Designing a minibinder against a Tsukamurella lytic transglycosylase domain

The target is a lytic transglycosylase domain-containing protein from Tsukamurella, and the sequence here may cover just one domain. Its site combines helical surfaces rich in alanine and leucine with a neighbouring loop and several charged residues.

Target sequence: MNKSSCALVASLLALGMSGTSFAAHADPNPAASAVPAIPAEYRAPLSEAGKTCPQVDAPLVAGILSAETGFRTDLTPPSGAVSVGNIPPMMWAKFAKPGEQPSDPAAGTHVTARYLCSVAADVEKISAGTSAEGKTALLVTAFSAGSTFATRLRDGSALADTSTPAILTETAAYTAKVLSARDEYKKQGI

The binder has 65 residues and faces the site with two helices.

Starting sequence: EEEPLSEEEFEELMDEFRDAVIEVVEEDGLEIDEDTEDDITMVIALFAAALRQYQERLRRRRRRR

Predicted starting complex, target first:
Amino acid sequence: MNKSSCALVASLLALGMSGTSFAAHADPNPAASAVPAIPAEYRAPLSEAGKTCPQVDAPLVAGILSAETGFRTDLTPPSGAVSVGNIPPMMWAKFAKPGEQPSDPAAGTHVTARYLCSVAADVEKISAGTSAEGKTALLVTAFSAGSTFATRLRDGSALADTSTPAILTETAAYTAKVLSARDEYKKQGI
Amino acid sequence: EEEPLSEEEFEELMDEFRDAVIEVVEEDGLEIDEDTEDDITMVIALFAAALRQYQERLRRRRRRR
Repeated sequence: MNKSSCALVASLLALGMSGTSFAAHADPNPAASAVPAIPAEYRAPLSEAGKTCPQVDAPLVAGILSAETGFRTDLTPPSGAVSVGNIPPMMWAKFAKPGEQPSDPAAGTHVTARYLCSVAADVEKISAGTSAEGKTALLVTAFSAGSTFATRLRDGSALADTSTPAILTETAAYTAKVLSARDEYKKQGI
Repeated sequence: EEEPLSEEEFEELMDEFRDAVIEVVEEDGLEIDEDTEDDITMVIALFAAALRQYQERLRRRRRRR
């Protein structure tokens, strides 16, 4: 189950907007803010989500939702990923509680946190000797590209796969984007 | 099979990798302020460490007879 495929799909859907920008006159961010404002309906769910496990805080969950969907629930990526967290269907089925609907902002936030906490448990097994900041970066990387990829990254074997250069760039950029959003939300007192 | 990168080739690869990551981050609408630069640097360092481990494995394999 590879979250990186969901990010690639989102990029393909935006192809007509950004990927074909005609060079110098593209103006991607004349008024862009660093991160989307957190919609009011996410405040309580994020606070609750930040308590799901010690490795995850509310700013981190907010950073992931921001990076995955910009807090939108109406996206329909070809991968079939669902909810504000862009969650693969198999992971939704695994972590959702009865009655939780993907279109519900609160449900999406909680499922994202549970999934992220499950990944965090895997990351703990491979992050001995890593700083707290490094563990968080590895967690976000594992959430995006999978725990197997994160394991290979830690032991150096992932870079032996010559088919992954674009995946490395996209995964690193995703991780940086999530961490940057997390930092901003933390400044906002989330 | 694969040969280890020279130190110069490694540095060039990491510079290219950093530039590619920055481009994607900017396309996604993020301003690169000091905090975002620090986050990018930390992520690049994580991936660079992995690549250095891989390079050392290649050097060990080339030393085997």

All structures and outcomes here come from computer models, not experiments. Each candidate alters the parent sequence, meaning the best design so far. Changes always refer to the binder, and residues numbered above 65 always belong to the target.

What happens with p.Thr36Tyr and p.Val43Leu, both in the binder's second helix?

Prediction: The pair is strongly damaging. In the parent sequence, Thr36 hydrogen-bonds to target Ser180, and Val43 rests against Ala172, Thr175 and Ala176. The candidate cannot be placed reliably, perhaps because larger side chains crowd this close approach between helices.

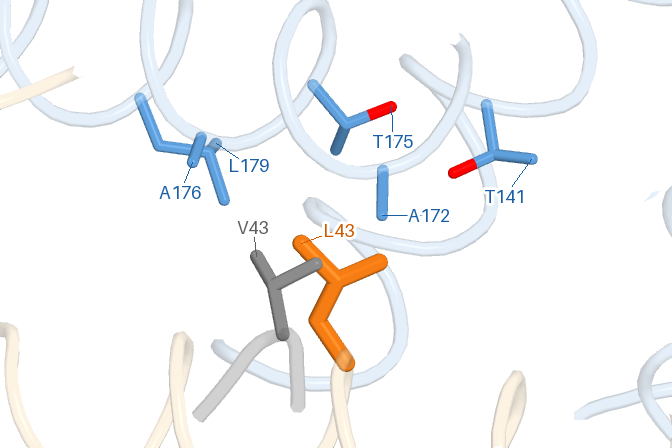
The p.Val43Leu change near target Ala172, Thr175 and Ala176, with the old side chain gray, the new one orange and target residues blue. Dashes in these pictures mark polar contacts in a single prediction; the text follows the consensus of the predictions, so the two can differ.

How do p.Phe47Tyr and p.Leu51Asn fare, farther along that helix?

Prediction: Their effect is negative. Tyr47 keeps the phenylalanine's contacts with target Leu153, Leu168 and Ala172, loses Thr171 and hydrogen-bonds to Thr141. Asn51 presses on Leu159, which leucine only grazed, and the binder shifts. Putting polar groups among leucines may cost more than the new bond returns.

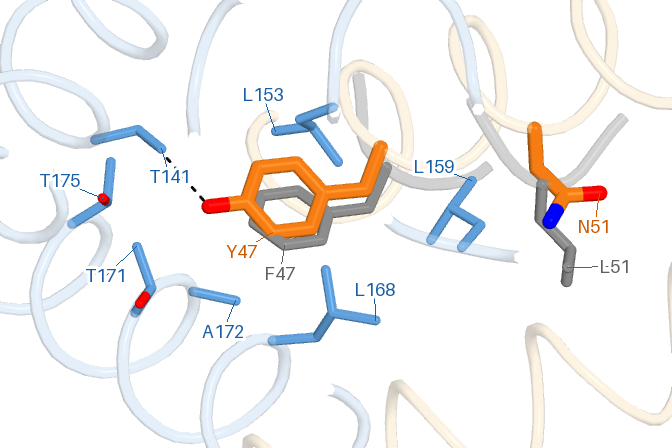
The p.Phe47Tyr and p.Leu51Asn changes near target Thr141, Leu153 and Leu159.

What follows from p.Gly29Gln in the connecting loop and p.Ile40Met in the second helix?

Prediction: Together they are highly damaging. Binder Gly29 skims target Asn29, Ala32 and Ser33, while binder Ile40 skims Ala176. The candidate has no dependable binding arrangement, which such faint contacts do not explain.

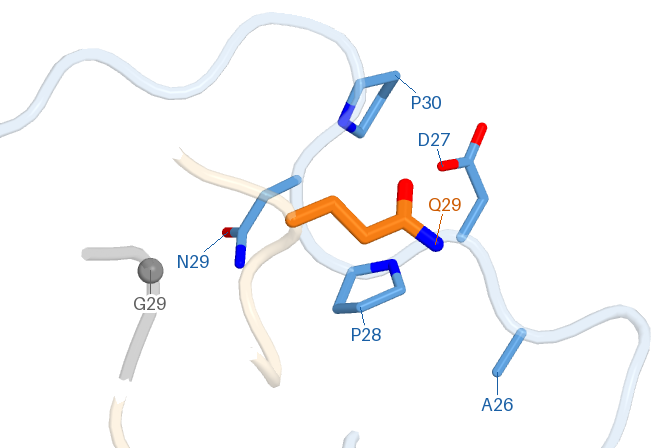
The p.Gly29Gln change, overlaid on the parent pose near target Pro28, Asn29 and Pro30.

What about p.Ala50Gly with p.Tyr54Lys, late in the second helix?

Prediction: The effect is positive, and both changes enter the parent sequence. Ala50 lay against target Leu153, whereas Gly50 lightly brushes Leu153 through Gly156. Position 54 trades Ala160 for Gly156, and binder Phe47 gains Thr141. Removing a methyl group may let the helix settle closer, although neither change is tested alone.

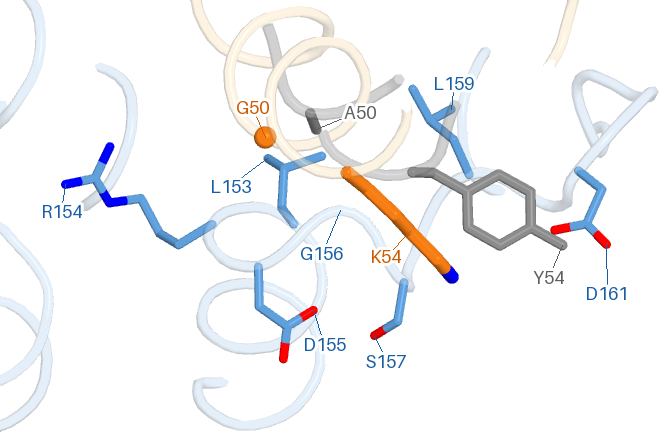
The p.Tyr54Lys and p.Ala50Gly changes near target Leu153, Gly156 and Asp161.

What if p.Phe17Leu, in the first helix, accompanies the reversal p.Lys54Tyr?

Prediction: The pair is tolerated, without gain, so the parent sequence stays. Leu17 retains target Leu168 and Thr169 but gives up Thr164 and Ala172, and binder Val25 loses Ala173. Tyr54 keeps Gly156 and recovers Ala160, possibly offsetting those losses.

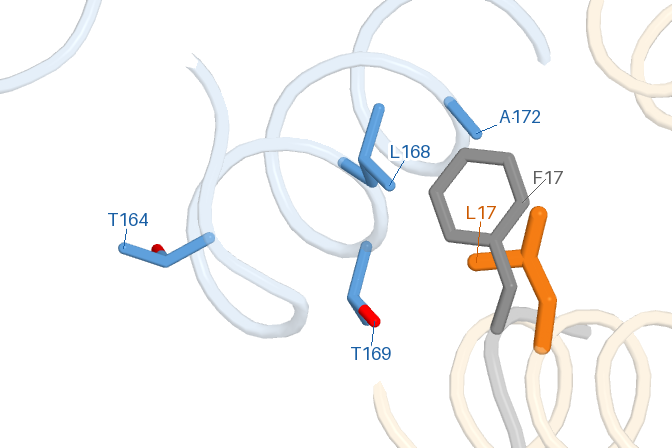
The p.Phe17Leu change near target Thr164, Leu168, Thr169 and Ala172.

How does the binder respond to p.Leu13Thr and p.Gly50Arg, one in each helix?

Prediction: The effect is strongly negative, and no trustworthy pose emerges. Leu13 had covered target Ser163 and Thr164, which the shorter threonine may not reach. Arginine may also lack room where Gly50 approaches the target, and would bring positive charge near Arg154.

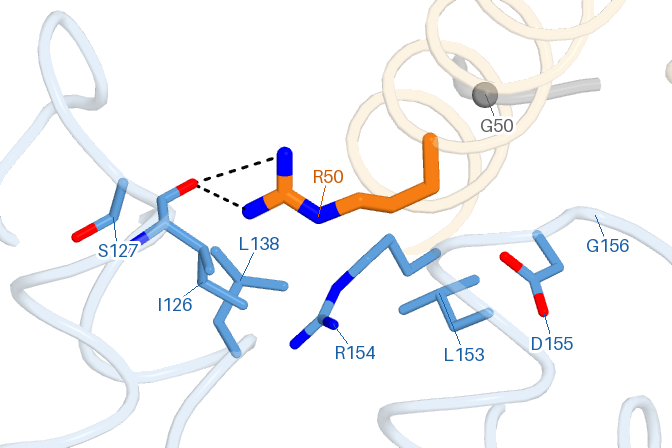
The p.Gly50Arg change near target Leu153, Arg154 and Asp155.

What do p.Glu3Asp, near the amino terminus, and p.Phe17Tyr do?

Prediction: They are severely damaging. Position 3 has no lasting target contact in either form. Tyr17 keeps Leu168 but loses Thr164, Thr169 and Ala172, while binder Thr36 stops packing against Ser180. The added hydroxyl is the likelier cause, perhaps by displacing the ring.

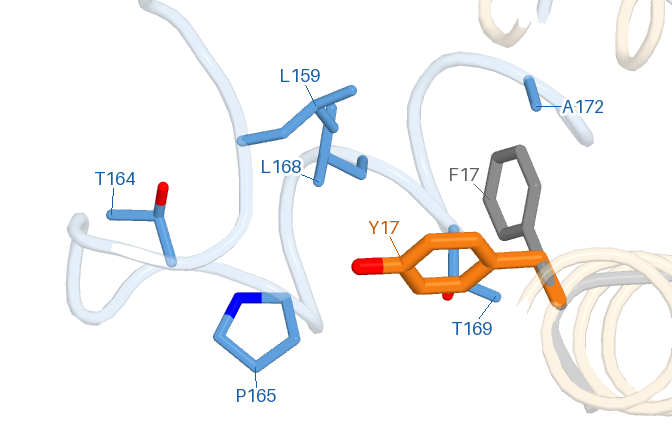
The p.Phe17Tyr change near target Thr164, Leu168 and Ala172.

What comes of p.Met42Tyr and p.Leu46Tyr, a turn apart in the second helix?

Prediction: A large negative effect results. Tyr42 keeps target Glu133, swaps Ala137 for Leu179 and hydrogen-bonds to the Gly134 backbone. Tyr46 adds Gly134 to the leucine's contacts with Ala137 and Leu138. However, binder Asp28 loses its salt bridge to Lys177, and Phe17 loses Thr169, suggesting that the bulky rings disturb the first helix's fit.

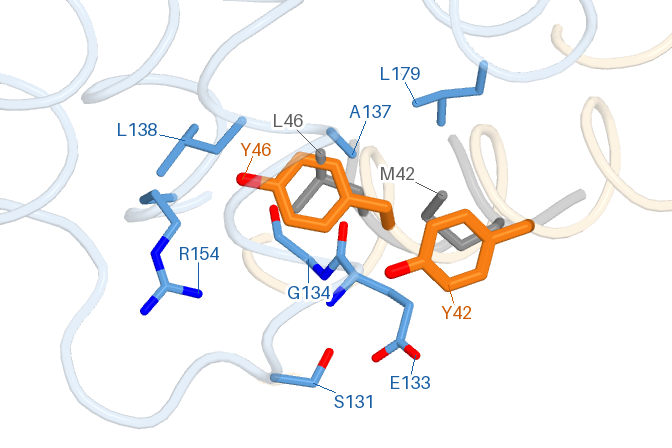
The p.Leu46Tyr and p.Met42Tyr changes near target Glu133, Gly134, Ala137 and Leu138.

How does p.Phe47Leu combine with the reversal p.Gly50Ala?

Prediction: The combination is very damaging. Phe47 had filled a largely hydrophobic patch including target Phe149, Leu153 and Leu168, with Gly50 grazing Leu153 nearby. No reliable pose remains, so the contacts cannot separate the missing ring from the restored methyl group.

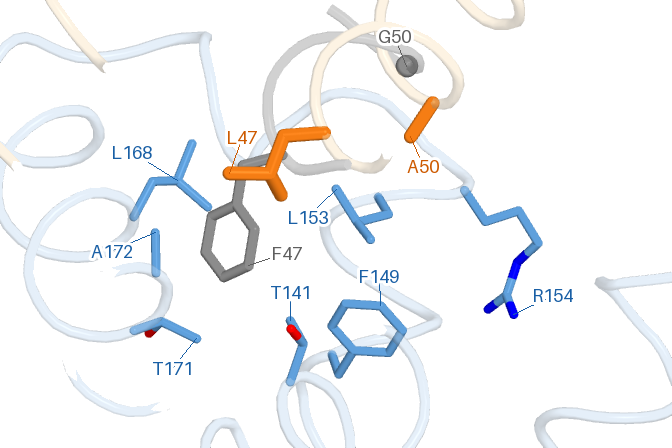
The p.Phe47Leu and p.Gly50Ala changes near target Phe149, Leu153 and Leu168.

What happens when p.Phe17Leu is paired with p.Val24Thr in the first helix?

Prediction: The effect is negative. Leu17 again loses target Thr164 and Ala172. Thr24 touches Ala173 as valine did, but its hydroxyl probably suits that nonpolar partner less well.

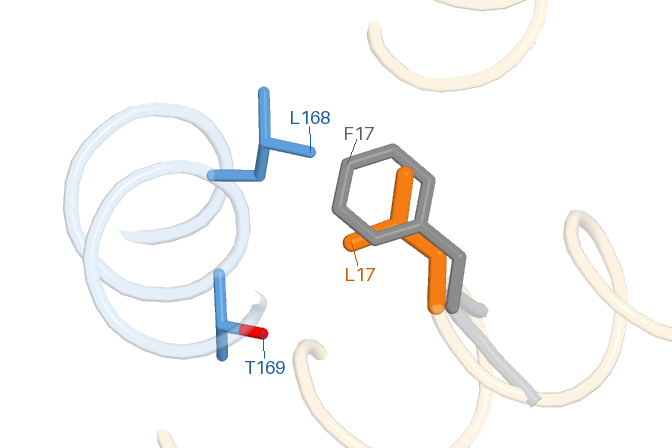
The p.Phe17Leu change near target Leu168 and Thr169, with the old binder overlaid on the new pose.

Where do p.Val25Leu, in the first helix, and p.Phe47Val lead?

Prediction: They are advantageous, and this candidate becomes the parent sequence. Leu25 keeps the valine's partners, target Ala173 and Lys177. Val47 retains only Leu153 from the ring's broad patch, and binder Asp28 and Leu30 stop packing against Lys177. The contacts do not explain the gain, but they show that a design can improve while touching less.

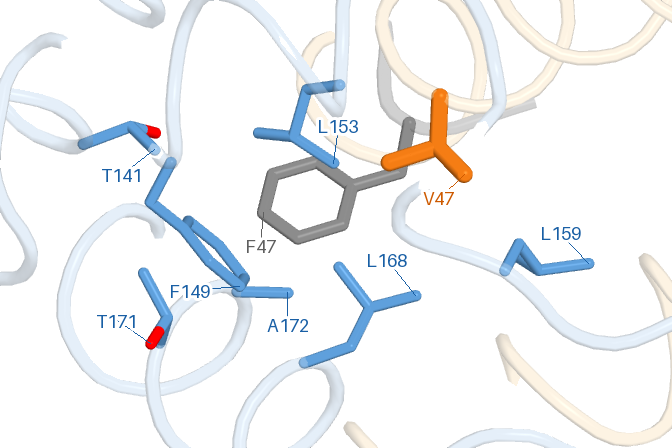
The p.Phe47Val change near target Phe149, Leu153 and Leu168.

What is the effect of p.Asp33Phe, in the connecting loop, with p.Val43Ser?

Prediction: It is strongly negative. Neither residue at position 33 engages the target steadily. Ser43 preserves the contacts with Ala172, Thr175 and Ala176 and hydrogen-bonds to the Ala172 backbone. Elsewhere, binder Met42 gains Ala137 and Lys54 loses Gly156. The new bond probably cannot replace valine's hydrophobic fit.

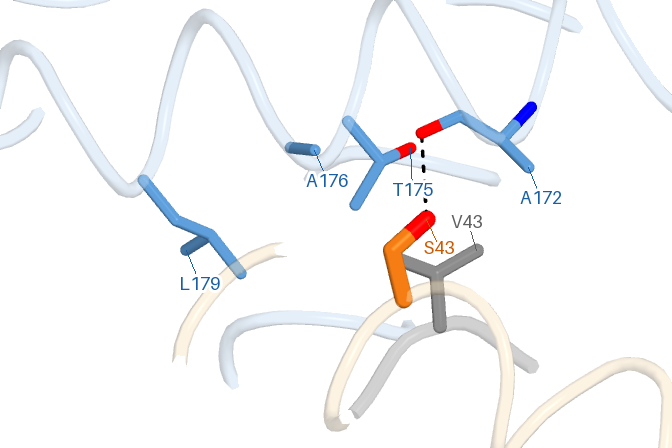
The p.Val43Ser change near target Ala172, Thr175 and Ala176.

How do p.Asp39Asn and p.Met42Leu fare in the second helix?

Prediction: Their effect is positive, and both are carried forward. Asp39 bonded to the target Ser180 backbone but sat near the like-charged Asp183. Neutral Asn39 hydrogen-bonds to both residues while staying against Leu179. Leu42 keeps Glu133 and adds Ala137. Relieved repulsion and added packing may both help, outweighing some packing lost elsewhere.

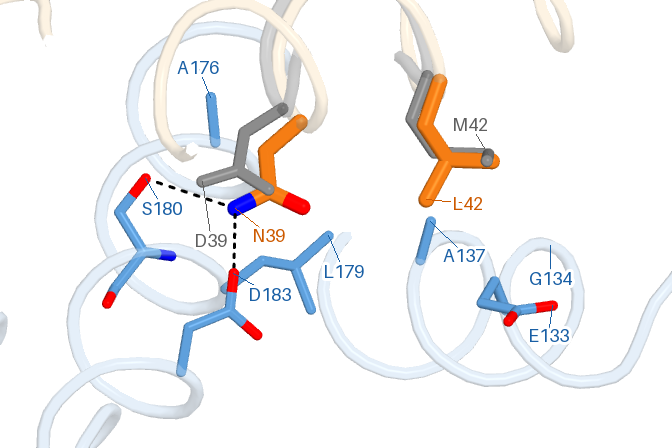
The p.Asp39Asn and p.Met42Leu changes near target Glu133, Ala137, Ser180 and Asp183.

What about p.Phe17His and p.Leu25Met?

Prediction: The effect is about neutral, leaving the parent sequence in place. His17 keeps target Leu168 and exchanges Thr164 and Ala172 for Thr169. Met25 extends beyond Ala173 to Ala176 and Lys177, but binder Asp28 loses its salt bridge. Gains and losses seem to balance.

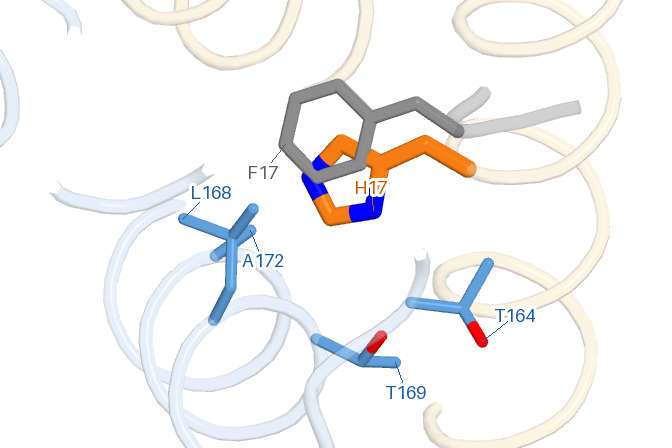
The p.Phe17His change near target Thr164, Leu168 and Thr169.

What follows from p.Phe17Asn with p.Arg57Tyr, far along the second helix?

Prediction: This candidate suffers a large negative effect. Asn17 merely brushes target Leu168 and Thr169, replacing the ring's firm packing, and Tyr57 loses arginine's hydrogen bond to the Asp155 backbone. The binder shifts and its Leu13 leaves Ser163, plausibly because both helices have lost an anchor.

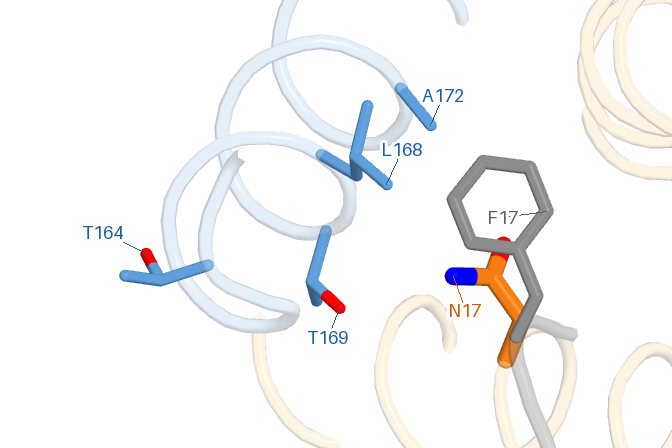
The p.Phe17Asn change near target Leu168, Thr169 and Ala172.

How does the reversal p.Asn39Asp work alongside p.Gly50Ile?

Prediction: The pair is strongly damaging. Asp39 replaces the hydrogen bond to target Asp183 with a like-charge encounter. Ile50 presses on Leu153 and Arg154, which glycine only skimmed, and the binder moves. Both repulsion and crowding may contribute.

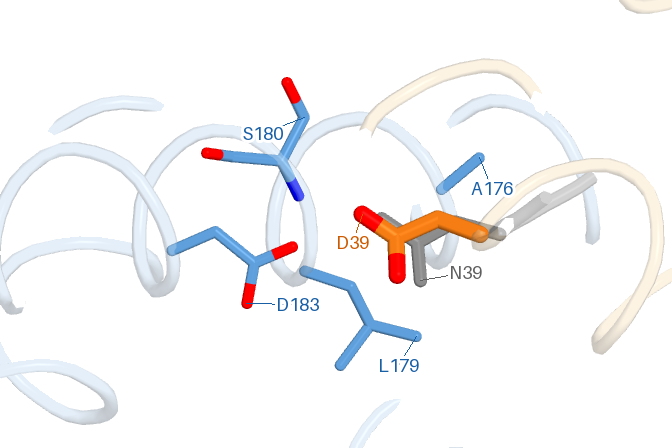
The p.Asn39Asp change near target Leu179, Ser180 and Asp183.

What happens with p.Leu25Val and p.Asn39Ser?

Prediction: They are damaging. Val25 still meets target Ala173. Ser39 bonds to the Ser180 backbone and packs against Ala176 instead of Leu179, but it loses the bond to Asp183, perhaps because it is too short.

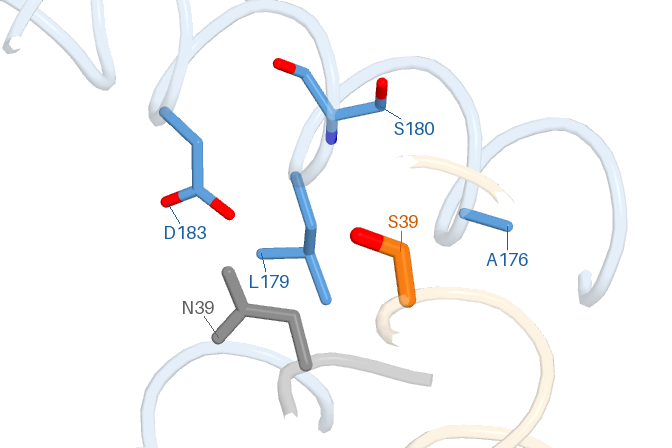
The p.Asn39Ser change near target Ala176, Ser180 and Asp183.

The best design carries p.Val25Leu, p.Asp39Asn, p.Met42Leu, p.Phe47Val, p.Ala50Gly and p.Tyr54Lys. Relative to the start, the predicted effect is strongly positive, and the interface is modelled with confidence.

Final sequence: EEEPLSEEEFEELMDEFRDAVIEVLEEDGLEIDEDTEDNITLVIALVAAGLRQKQERLRRRRRRR

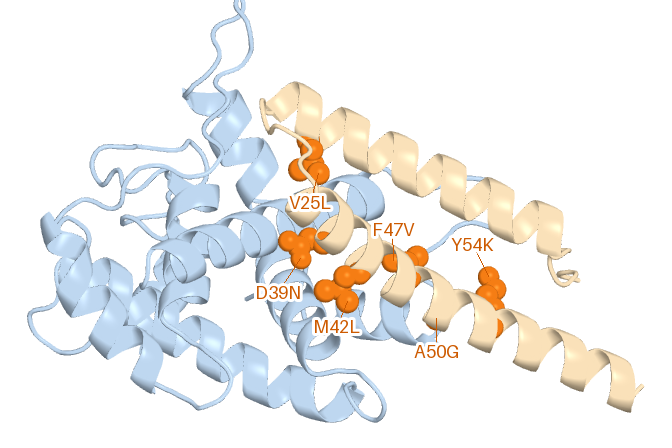
The final complex, with the target pale blue, the binder pale orange and side chains that differ from the start as orange spheres.

Against this target, the predictions favor a compact hydrophobic face. On the binder's first helix, Phe17 covers target Thr164, Leu168 and Ala172, while Val21, Val24 and Leu25 surround Ala173. On the second, Leu42 and Leu46 meet Ala137, Val43 meets Ala172 and Thr175, and Val47 lies among Leu153, Leu159 and Leu168, with glycine at position 50 leaving room nearby.

Around that face, they favor a neutral amide at position 39 for target Ser180 and Asp183. The best model also has salt bridges from binder Asp28 to Lys177, Asp35 to Lys187 and Lys54 to Asp161, plus hydrogen bonds from Thr36 to Ser180 and Arg57 to the Asp155 backbone.

Because the changes come in pairs, warnings about single positions remain inferences. The predictions argue against an acid at 39, bulk at 50, tyrosine at 17, 36, 42, 46 or 47, leucine or serine at 43, and small polar residues in place of the hydrophobic ones at 13, 17 and 24.